Editing a nanobody against an XRE-family regulator

The target is a DNA-binding transcriptional regulator from Bacillota with an XRE-family helix-turn-helix domain. Its site is largely helical, with a hydrophobic patch bordered by lysines and polar side chains. The binder is a 118-residue nanobody.

Target sequence: MLVPNELKAARIRGGYSQKKLAQLALLGETSYSKRENGVVPFTINEVSNIAKILNLSSEEIMKIFFNEKVAFDATDKIS

Starting nanobody: QVQLVETGGGLVQAGGSLRLSCATSGFTIRIFPLGWYRQAPGKERELVASINNRGYPIYADSVKGRFTISRDNAKNTISLEMNSLKPDDTAVYYCNILGESPGLKDNWGQGTQVTVSS

This is the structural model for those sequences.
Amino acid sequence: MLVPNELKAARIRGGYSQKKLAQLALLGETSYSKRENGVVPFTINEVSNIAKILNLSSEEIMKIFFNEKVAFDATDKIS
Amino acid sequence: QVQLVETGGGLVQAGGSLRLSCATSGFTIRIFPLGWYRQAPGKERELVASINNRGYPIYADSVKGRFTISRDNAKNTISLEMNSLKPDDTAVYYCNILGESPGLKDNWGQGTQVTVSS
């Protein structure tokens, strides 16, 4: 599940406006905005592209797109 | 003065290949995201490939697997290698800077015509 504020923070840290990031991802600016705000889900390919454009680590990807809190809480589990 | 000059277009049969080049002057491309657009007669200009300042490319579905965008920051050039060309790829091709229009983006070149015959 997307954490909209975490994606916005990552985008701003990378120096990207919504327009610039949308263009790089070949999305319409409105289409990107709806996805960043959680109104419309990103496709798997779109997540991959955004992660690479923003140069996200695996930790950042989990935090932003998969609610990292749940993933880290799994450290109490037996594999 | 900012200039973008596209070259490399021409007439090619379907299945053929072309390599487009965009020579830029009046600014350095190093820090800018860049793209190749195309415009067929009677249609709006569409972005078909983008490349960020670190070199990560993204393609429109219609050209993915067939086109390759690249940049050469030292030569201040952007390229588009086009393989397996189809008649639907027929258009005038343009390069430009992506993002906001800080005064650089209004400097469209003449473009280069690509015509793909059956």

The site takes in two stretches of the target, Lys19 to Leu26 and Ser48 to Asn55. Numbering runs sequentially along each chain, not by an antibody scheme. None of these binders has been made or tested; all structures and outcomes are computed. Each round edits the binder and is compared with the baseline, the best design up to that point.

1. Q: The binder's Arg54 (CDR2) rests against target Asn55, and its Leu98 (CDR3) against target Gln23. Is predicted binding diminished in the p.Arg54Phe/p.Leu98Ile variant?

A: Yes, diminished, so neither edit stays. The variant has no reliable pose from which to read contacts. An aromatic ring may suit the polar Asn55 poorly, but the two edits cannot be separated here.

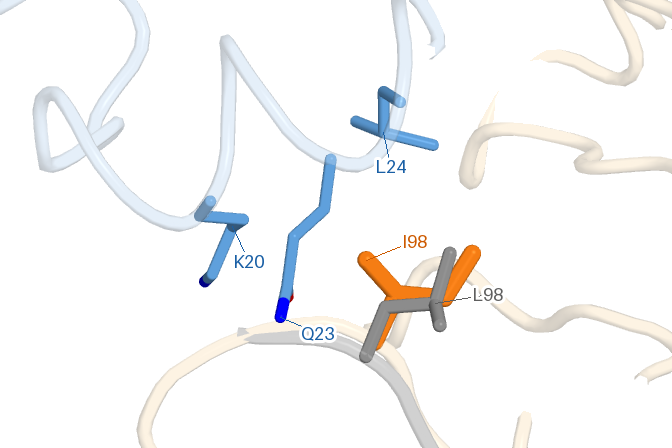
The p.Leu98Ile edit beside target Lys20, Gln23 and Leu24, with the old side chain gray, the new one orange and target residues blue. In every panel, a dashed line is a polar contact in that particular model; the text follows the consensus of the predictions, so the two can differ.

2. Q: The binder's Ser50 (CDR2) touches target Leu24 and hydrogen-bonds to its backbone. Give me a call on p.Ser50Val: keep, cut, or indifferent?

A: Cut; predicted binding worsens. Valine contacts target Leu24 and Leu26 but has no hydroxyl. The added hydrophobic contact apparently does not repay the lost hydrogen bond.

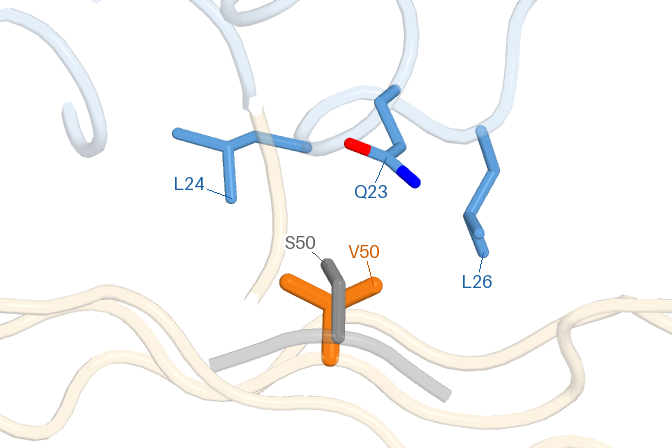
The p.Ser50Val edit with target Gln23, Leu24 and Leu26.

3. Q: The binder's Pro33 (CDR1) sits against target Lys20 and Leu24, and Arg54 against target Asn55. Its Tyr56 (CDR2) hydrogen-bonds to target Asn49 and lies on Lys52 and Ile53. Evaluate p.Pro33Ala/p.Arg54Lys/p.Tyr56Lys: better binder, worse binder, or equivalent?

A: A much worse binder in the prediction, and it is dropped. No dependable pose emerges. Trading a ring for a positive charge near target Lys52 could be costly, though any of the three edits may contribute.

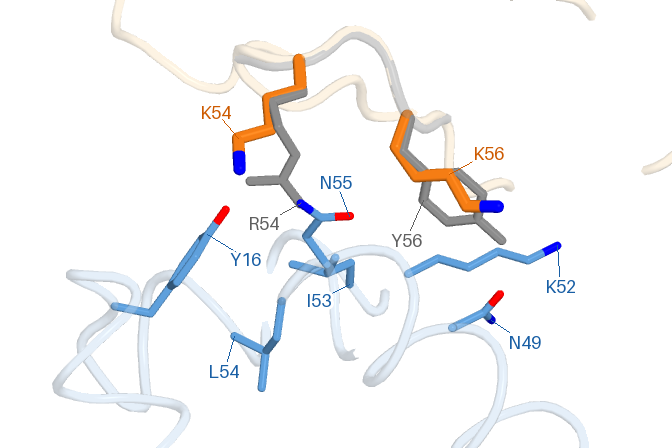
The p.Arg54Lys/p.Tyr56Lys edits, laid onto the baseline pose, near target Asn49, Lys52, Ile53 and Asn55.

4. Q: The binder's Ile58 (CDR2) contacts target Ala25, Leu26, Asn49 and Ile53. How would binding shift if the binder took on p.Ile58Val?

A: It is predicted to strengthen greatly, and this becomes the baseline. Val58 gives up target Ile53, reaches Leu24 and keeps the rest, while binder Tyr56 now also packs against target Asn49. Being one carbon smaller probably lets the loop settle more snugly on the patch.

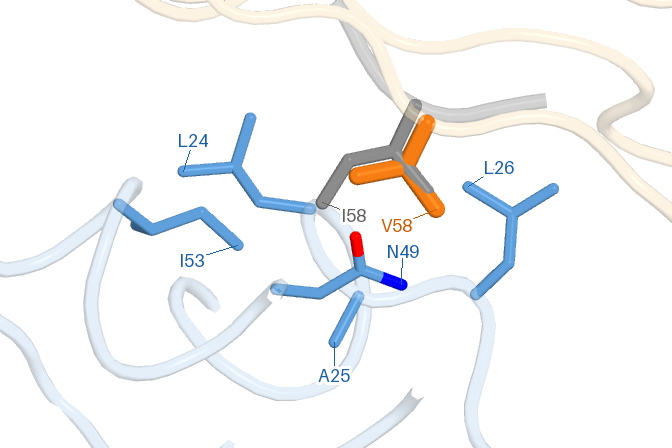
The p.Ile58Val edit among target Leu24, Ala25, Leu26, Asn49 and Ile53.

5. Q: The binder's Asn52 (CDR2) touches target Leu24, and Tyr56 hydrogen-bonds to target Asn49. Its Glu100 (CDR3) hydrogen-bonds to target Ser17 and leans on Lys19. Is predicted binding diminished in the p.Asn52Thr/p.Tyr56Phe/p.Glu100Asp variant?

A: No, it is about the same, and the baseline stands. Thr52 and Val58 now touch target Ile53, and Asp100 keeps only the Ser17 bond. Phe56 loses the hydrogen bond but still covers target Asn49, Lys52 and Ile53. The ring may matter more than its hydroxyl, unless the other edits mask a loss.

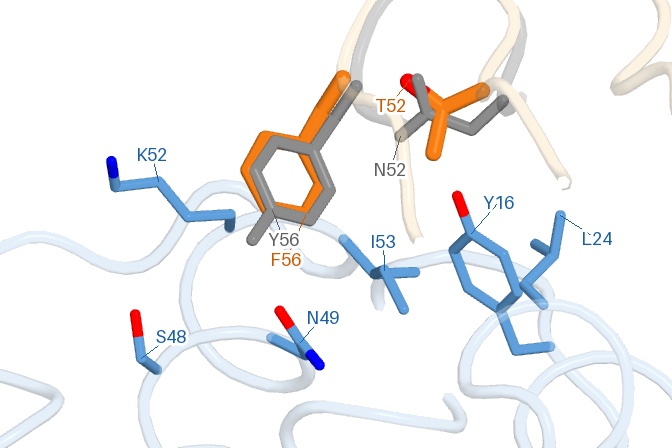
The p.Asn52Thr/p.Tyr56Phe edits with target Leu24, Asn49, Lys52 and Ile53.

6. Q: The binder's Glu100 still meets target Ser17 and Lys19. What is the call on p.Glu100Thr: keep, cut, or indifferent?

A: Cut; predicted binding worsens sharply. Thr100 finds no lasting contact and the pose shifts. Binder Pro33 loses its packing on target Lys20, as do Ser50 and Asn52 on target Leu24. An acid near these lysines probably helps position the whole nanobody.

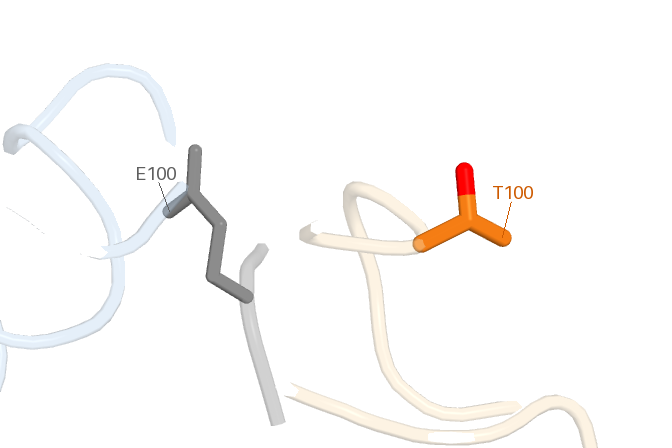
The p.Glu100Thr edit, with the old binder laid onto the new pose and no target residue near enough to draw.

7. Q: The binder's Val58 sits on target Leu24, Ala25, Leu26 and Asn49. Its Glu100 meets target Ser17 and Lys19, and Lys105 (CDR3) brings a like charge close to that lysine. Evaluate p.Val58Ile/p.Glu100Asp/p.Lys105Glu: better, worse, or equivalent?

A: Far worse by prediction, so it is discarded. Yet Glu105 forms a salt bridge with target Lys19, Asp100 keeps the glutamate's contacts, and binder Asn52 bonds to the target Ile53 backbone. Ile58 returns to its original contacts, undoing round 4, which makes it the likeliest cause.

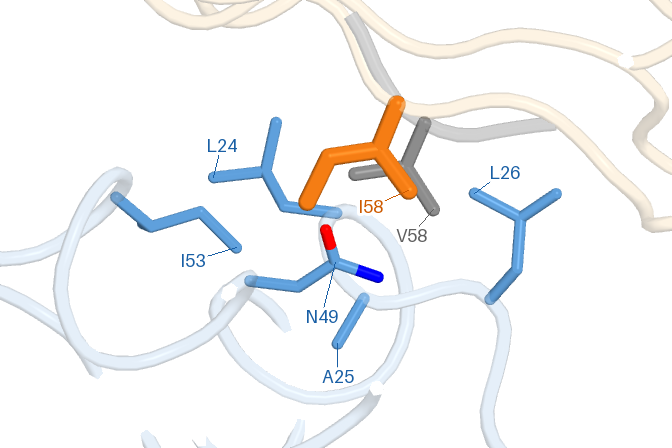
The p.Val58Ile edit among target Leu24, Ala25, Leu26, Asn49 and Ile53.

8. Q: The binder's Pro33 touches target Lys20 and Leu24, Asn52 touches target Leu24, and Gly99 (CDR3) bonds through its backbone to target Gln23. How would binding shift with p.Pro33Tyr/p.Asn52Trp/p.Gly99Glu?

A: It would likely weaken greatly, and the baseline holds. The modelled pose is too uncertain to interpret. All three edits add bulk close to the target, so crowding is plausible.

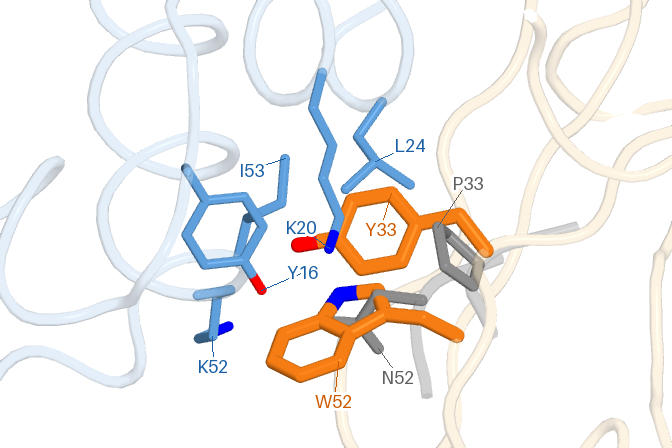
The p.Pro33Tyr/p.Asn52Trp edits, laid onto the baseline pose, near target Lys20, Leu24, Lys52 and Ile53.

9. Q: The binder's Tyr56 covers target Asn49, Lys52 and Ile53, while Lys105 lies near target Lys19. Is predicted binding diminished in the p.Tyr56Thr/p.Lys105Ser variant?

A: Yes, greatly, and neither edit is kept. The binder takes a different pose, with neither new residue in steady contact. Removing a like charge should do little harm, so the missing ring is the stronger suspect.

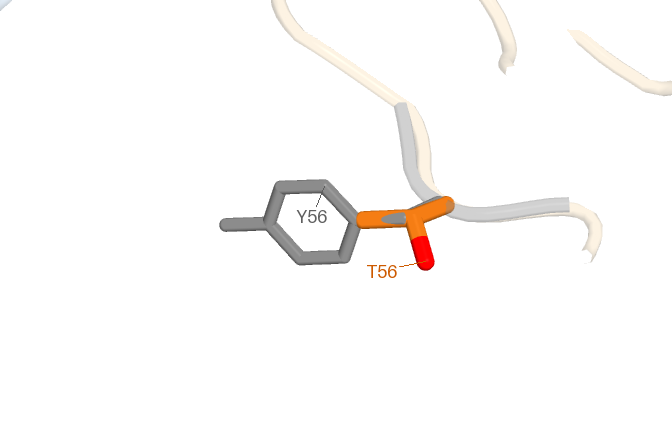
The p.Tyr56Thr edit, with the old binder laid onto the new pose and no target residue within drawing range.

10. Q: The binder's Leu34 (CDR1) has no consistent target contact, and Glu100 meets target Ser17 and Lys19. Give me a call on p.Leu34Phe/p.Glu100Asp: keep, cut, or indifferent?

A: Keep; predicted binding improves, giving a new baseline. Asp100 exchanges the Ser17 bond for a salt bridge with target Lys19, and binder Leu98 gains target Leu24. Phe34 stays off the target but could act through the nanobody's own packing. Either edit may be responsible.

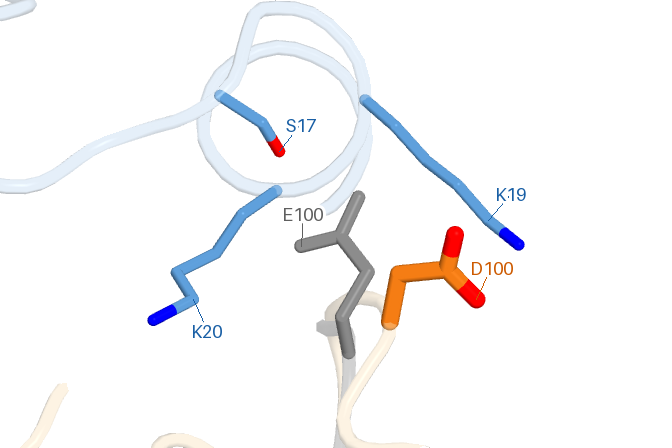
The p.Glu100Asp edit beside target Ser17, Lys19 and Lys20.

11. Q: The binder's Arg54 lies against target Asn55. Evaluate p.Arg54Gly: better binder, worse binder, or equivalent?

A: A far worse binder, as modelled, and it is set aside. No trustworthy pose remains. This lone edit shows that the position matters, perhaps because arginine reaches the helix end with its hydrogen-bond donors, or because glycine loosens CDR2.

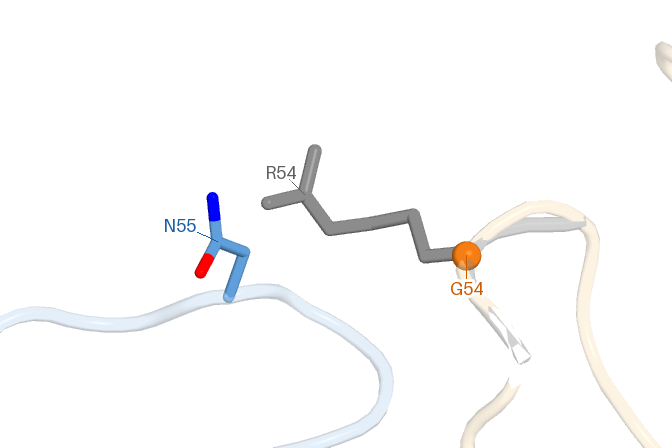
The p.Arg54Gly edit, laid onto the baseline pose, beside target Asn55.

12. Q: The binder's Ile31 (CDR1) makes no steady contact, Asn52 touches target Leu24, and Leu98 touches target Gln23 and Leu24. How would binding shift if the binder took on p.Ile31Ser/p.Asn52Thr/p.Leu98Ile?

A: It would probably strengthen, and all three edits enter the baseline. Thr52 packs against target Ile53, Ile98 keeps the leucine's partners, and Ser31 stays clear. Meanwhile binder Val58 loses target Leu24, Gly99 its bond to target Gln23, and Asp100 its packing on target Lys19. The contacts do not readily explain the gain, and no single edit can claim it.

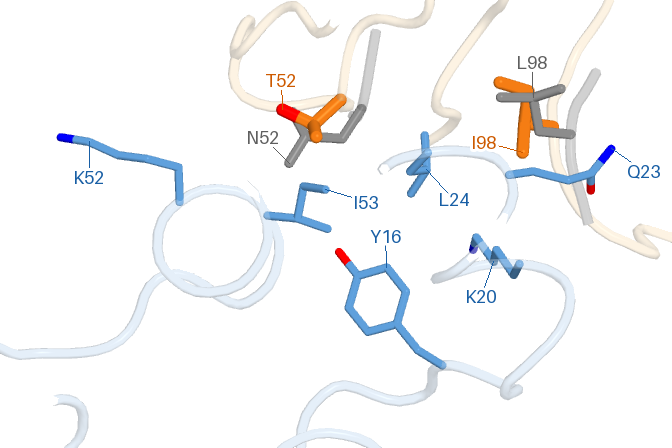
The p.Asn52Thr/p.Leu98Ile edits with target Gln23, Leu24, Lys52 and Ile53.

13. Q: The binder's Tyr56 now bonds to target Asn49 and rests on it and Lys52. Its Tyr59 (CDR2) grazes target Leu26, and Asp100 grazes target Lys19. Is predicted binding diminished in the p.Tyr56Pro/p.Tyr59Phe/p.Asp100Gly variant?

A: Yes, severely, and it is dropped. The binder cannot be placed with confidence. It loses both the ring at 56 and the acid at 100, either of which might account for this.

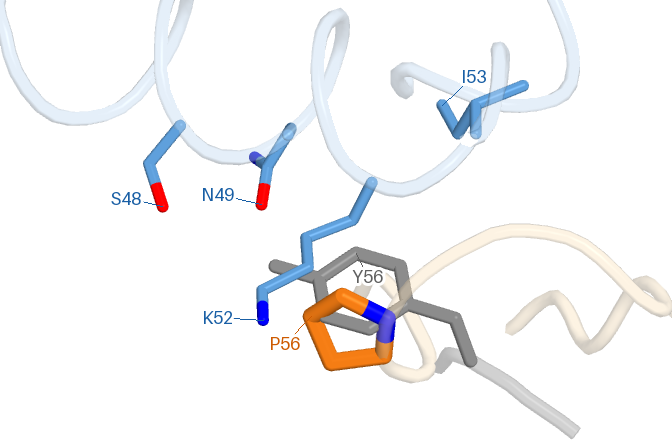
The p.Tyr56Pro edit, laid onto the baseline pose, near target Ser48, Asn49, Lys52 and Ile53.

14. Q: The binder's Tyr56 engages target Asn49 and Lys52. Your call on p.Tyr56Glu: keep, cut, or indifferent?

A: Cut; predicted binding worsens. Glu56 touches only target Lys52, without a salt bridge. Binder Pro57 gains a backbone bond to that lysine and Val58 reaches target Ile53, but framework Leu47 loses target Gln23. An opposite charge seems unable to replace the ring's broad contact.

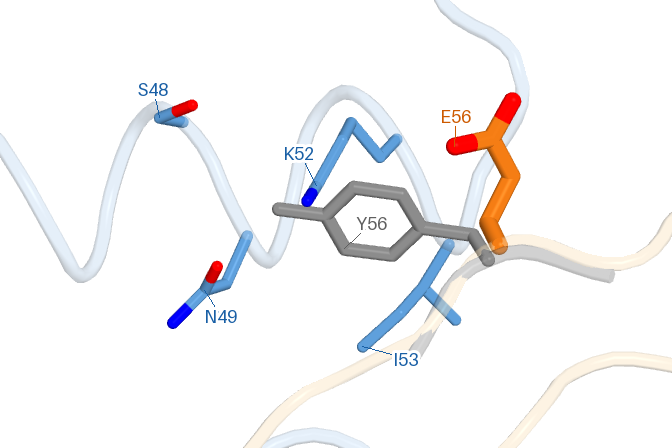
The p.Tyr56Glu edit with target Ser48, Asn49, Lys52 and Ile53.

15. Q: The binder's Tyr56 meets target Asn49 and Lys52, Val58 meets target Ala25, Leu26 and Asn49, and Ile98 meets target Gln23 and Leu24. Evaluate p.Tyr56Thr/p.Val58Ile/p.Ile98Val: better, worse, or equivalent?

A: Much worse in the model, so the baseline stays. No convincing pose is found. Losing the ring and restoring Ile58 both echo earlier setbacks, leaving the effect of Val98 unknown.

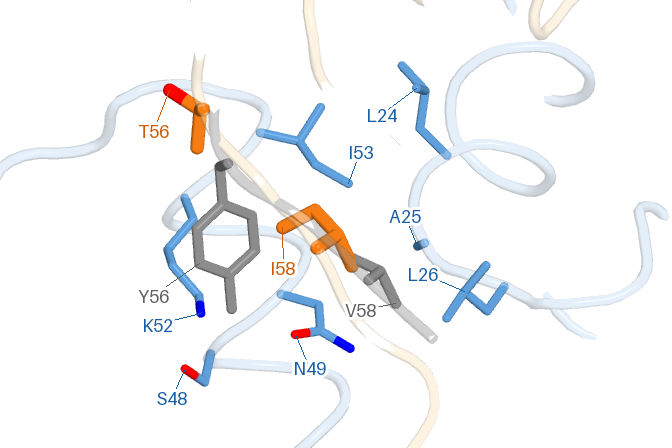
The p.Tyr56Thr/p.Val58Ile edits with target Ala25, Leu26, Asn49, Lys52 and Ile53.

16. Q: The binder's Arg54 now bonds to the backbone of target Lys52 and Ile53 and touches Asn55. Its Tyr59 brushes target Leu26, and Gly99 brushes target Lys20 and Gln23. How would binding shift with p.Arg54Asn/p.Tyr59Asp/p.Gly99Asn?

A: It would likely weaken a great deal, and none is kept. Asn54 loses steady contact, while Asp59 and Asn99 only skim the target. Binder Ala60 gains target Leu26 and Asp100 bonds to target Ser17, but Val58 loses target Ala25. Asparagine is probably too short to stand in for arginine, though the other edits may add to the loss.

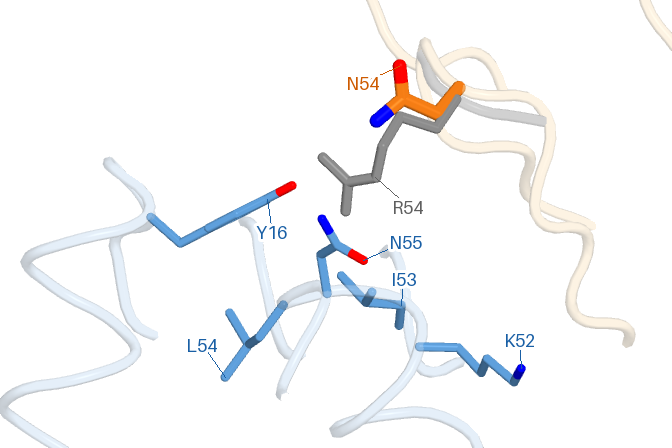
The p.Arg54Asn edit near target Lys52, Ile53, Leu54 and Asn55.

17. Q: The binder's Gly99 lightly touches target Lys20 and Gln23. Is predicted binding diminished in the p.Gly99Leu variant?

A: Yes, diminished, so glycine stays. Leu99 merely grazes target Gln23, although binder Asp100 gains a bond to target Ser17 and contact with Lys20. The contacts leave the loss unexplained; CDR3 may need glycine's backbone freedom.

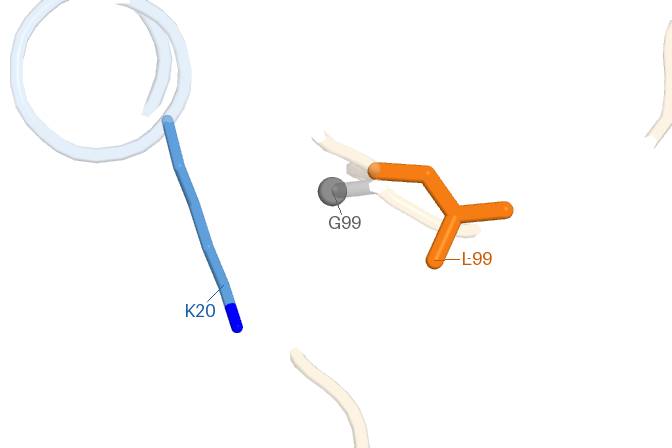
The p.Gly99Leu edit beside target Lys20.

18. Q: The binder's Thr52 sits against target Ile53. Give me a call on p.Thr52Arg: keep, cut, or indifferent?

A: Cut; predicted binding worsens greatly, and no reliable pose remains. A long, charged side chain probably fits badly against a hydrophobic residue next to target Lys52. Size may be the problem, since asparagine and threonine are accommodated while the tryptophan variant also fared badly.

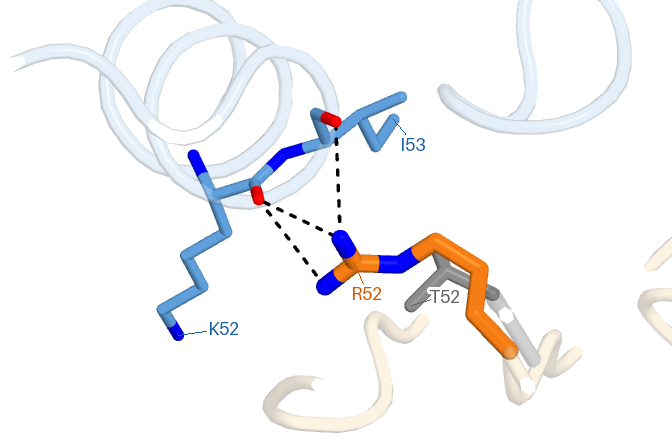
The p.Thr52Arg edit beside target Lys52 and Ile53.

19. Q: The binder's Tyr56 bonds to target Asn49 and lies on it and Lys52. Evaluate p.Tyr56Ile: better binder, worse binder, or equivalent?

A: A far worse binder by prediction, and it is not kept. Ile56 touches target Lys52 but loses Asn49. Hydrophobicity alone appears insufficient, as only the flat rings of tyrosine and phenylalanine are seen to span both.

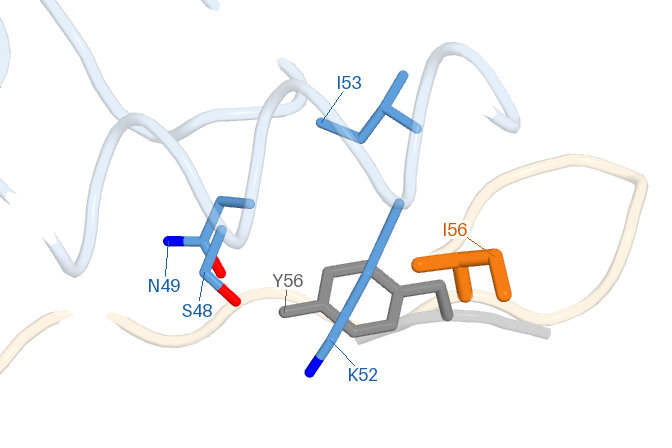
The p.Tyr56Ile edit with target Ser48, Asn49, Lys52 and Ile53.

The best design overall comes from round 12 and carries p.Ile31Ser/p.Leu34Phe/p.Asn52Thr/p.Ile58Val/p.Leu98Ile/p.Glu100Asp. It is predicted to bind far better than the starting nanobody, with a confidently modelled interface.

Final sequence: QVQLVETGGGLVQAGGSLRLSCATSGFTIRSFPFGWYRQAPGKERELVASITNRGYPVYADSVKGRFTISRDNAKNTISLEMNSLKPDDTAVYYCNIIGDSPGLKDNWGQGTQVTVSS

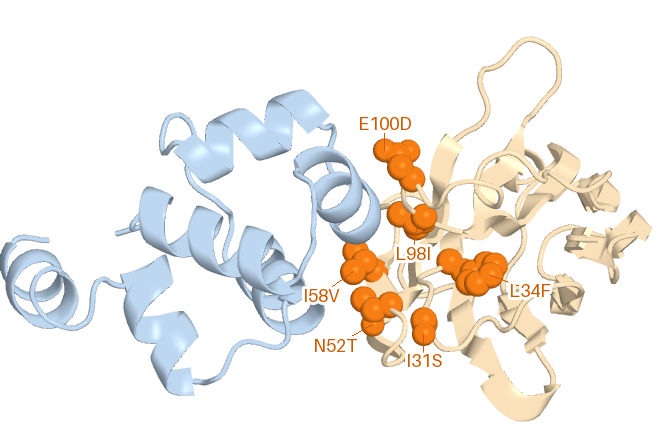
The whole final complex, with the target pale blue, the binder pale orange and side chains that differ from the start as orange spheres.

For this target, the predictions favor an interface carried mainly by the binder's CDR2. They favor a small hydroxyl side chain at 50 to bond to the target Leu24 backbone, and a compact residue such as threonine at 52 against target Ile53. Arginine at 54 reaches the backbone of target Lys52 and Ile53, an aromatic ring at 56 spans target Asn49 and Lys52, and valine at 58 fits against target Ala25, Leu26 and Asn49.

Around this core, the binder's Pro33, Leu47 and Ile98 cover target Lys20, Gln23, Leu24 and Leu26, though none is edited alone. The predictions also favor glycine at binder position 99 and an acid at 100 near target Lys19, even though both touch only lightly in the final model. They argue against bulk at 52, 58 or 99, against giving up the serine at 50, the arginine at 54 or the ring at 56, and against counting on a new salt bridge to make up for a poorer fit.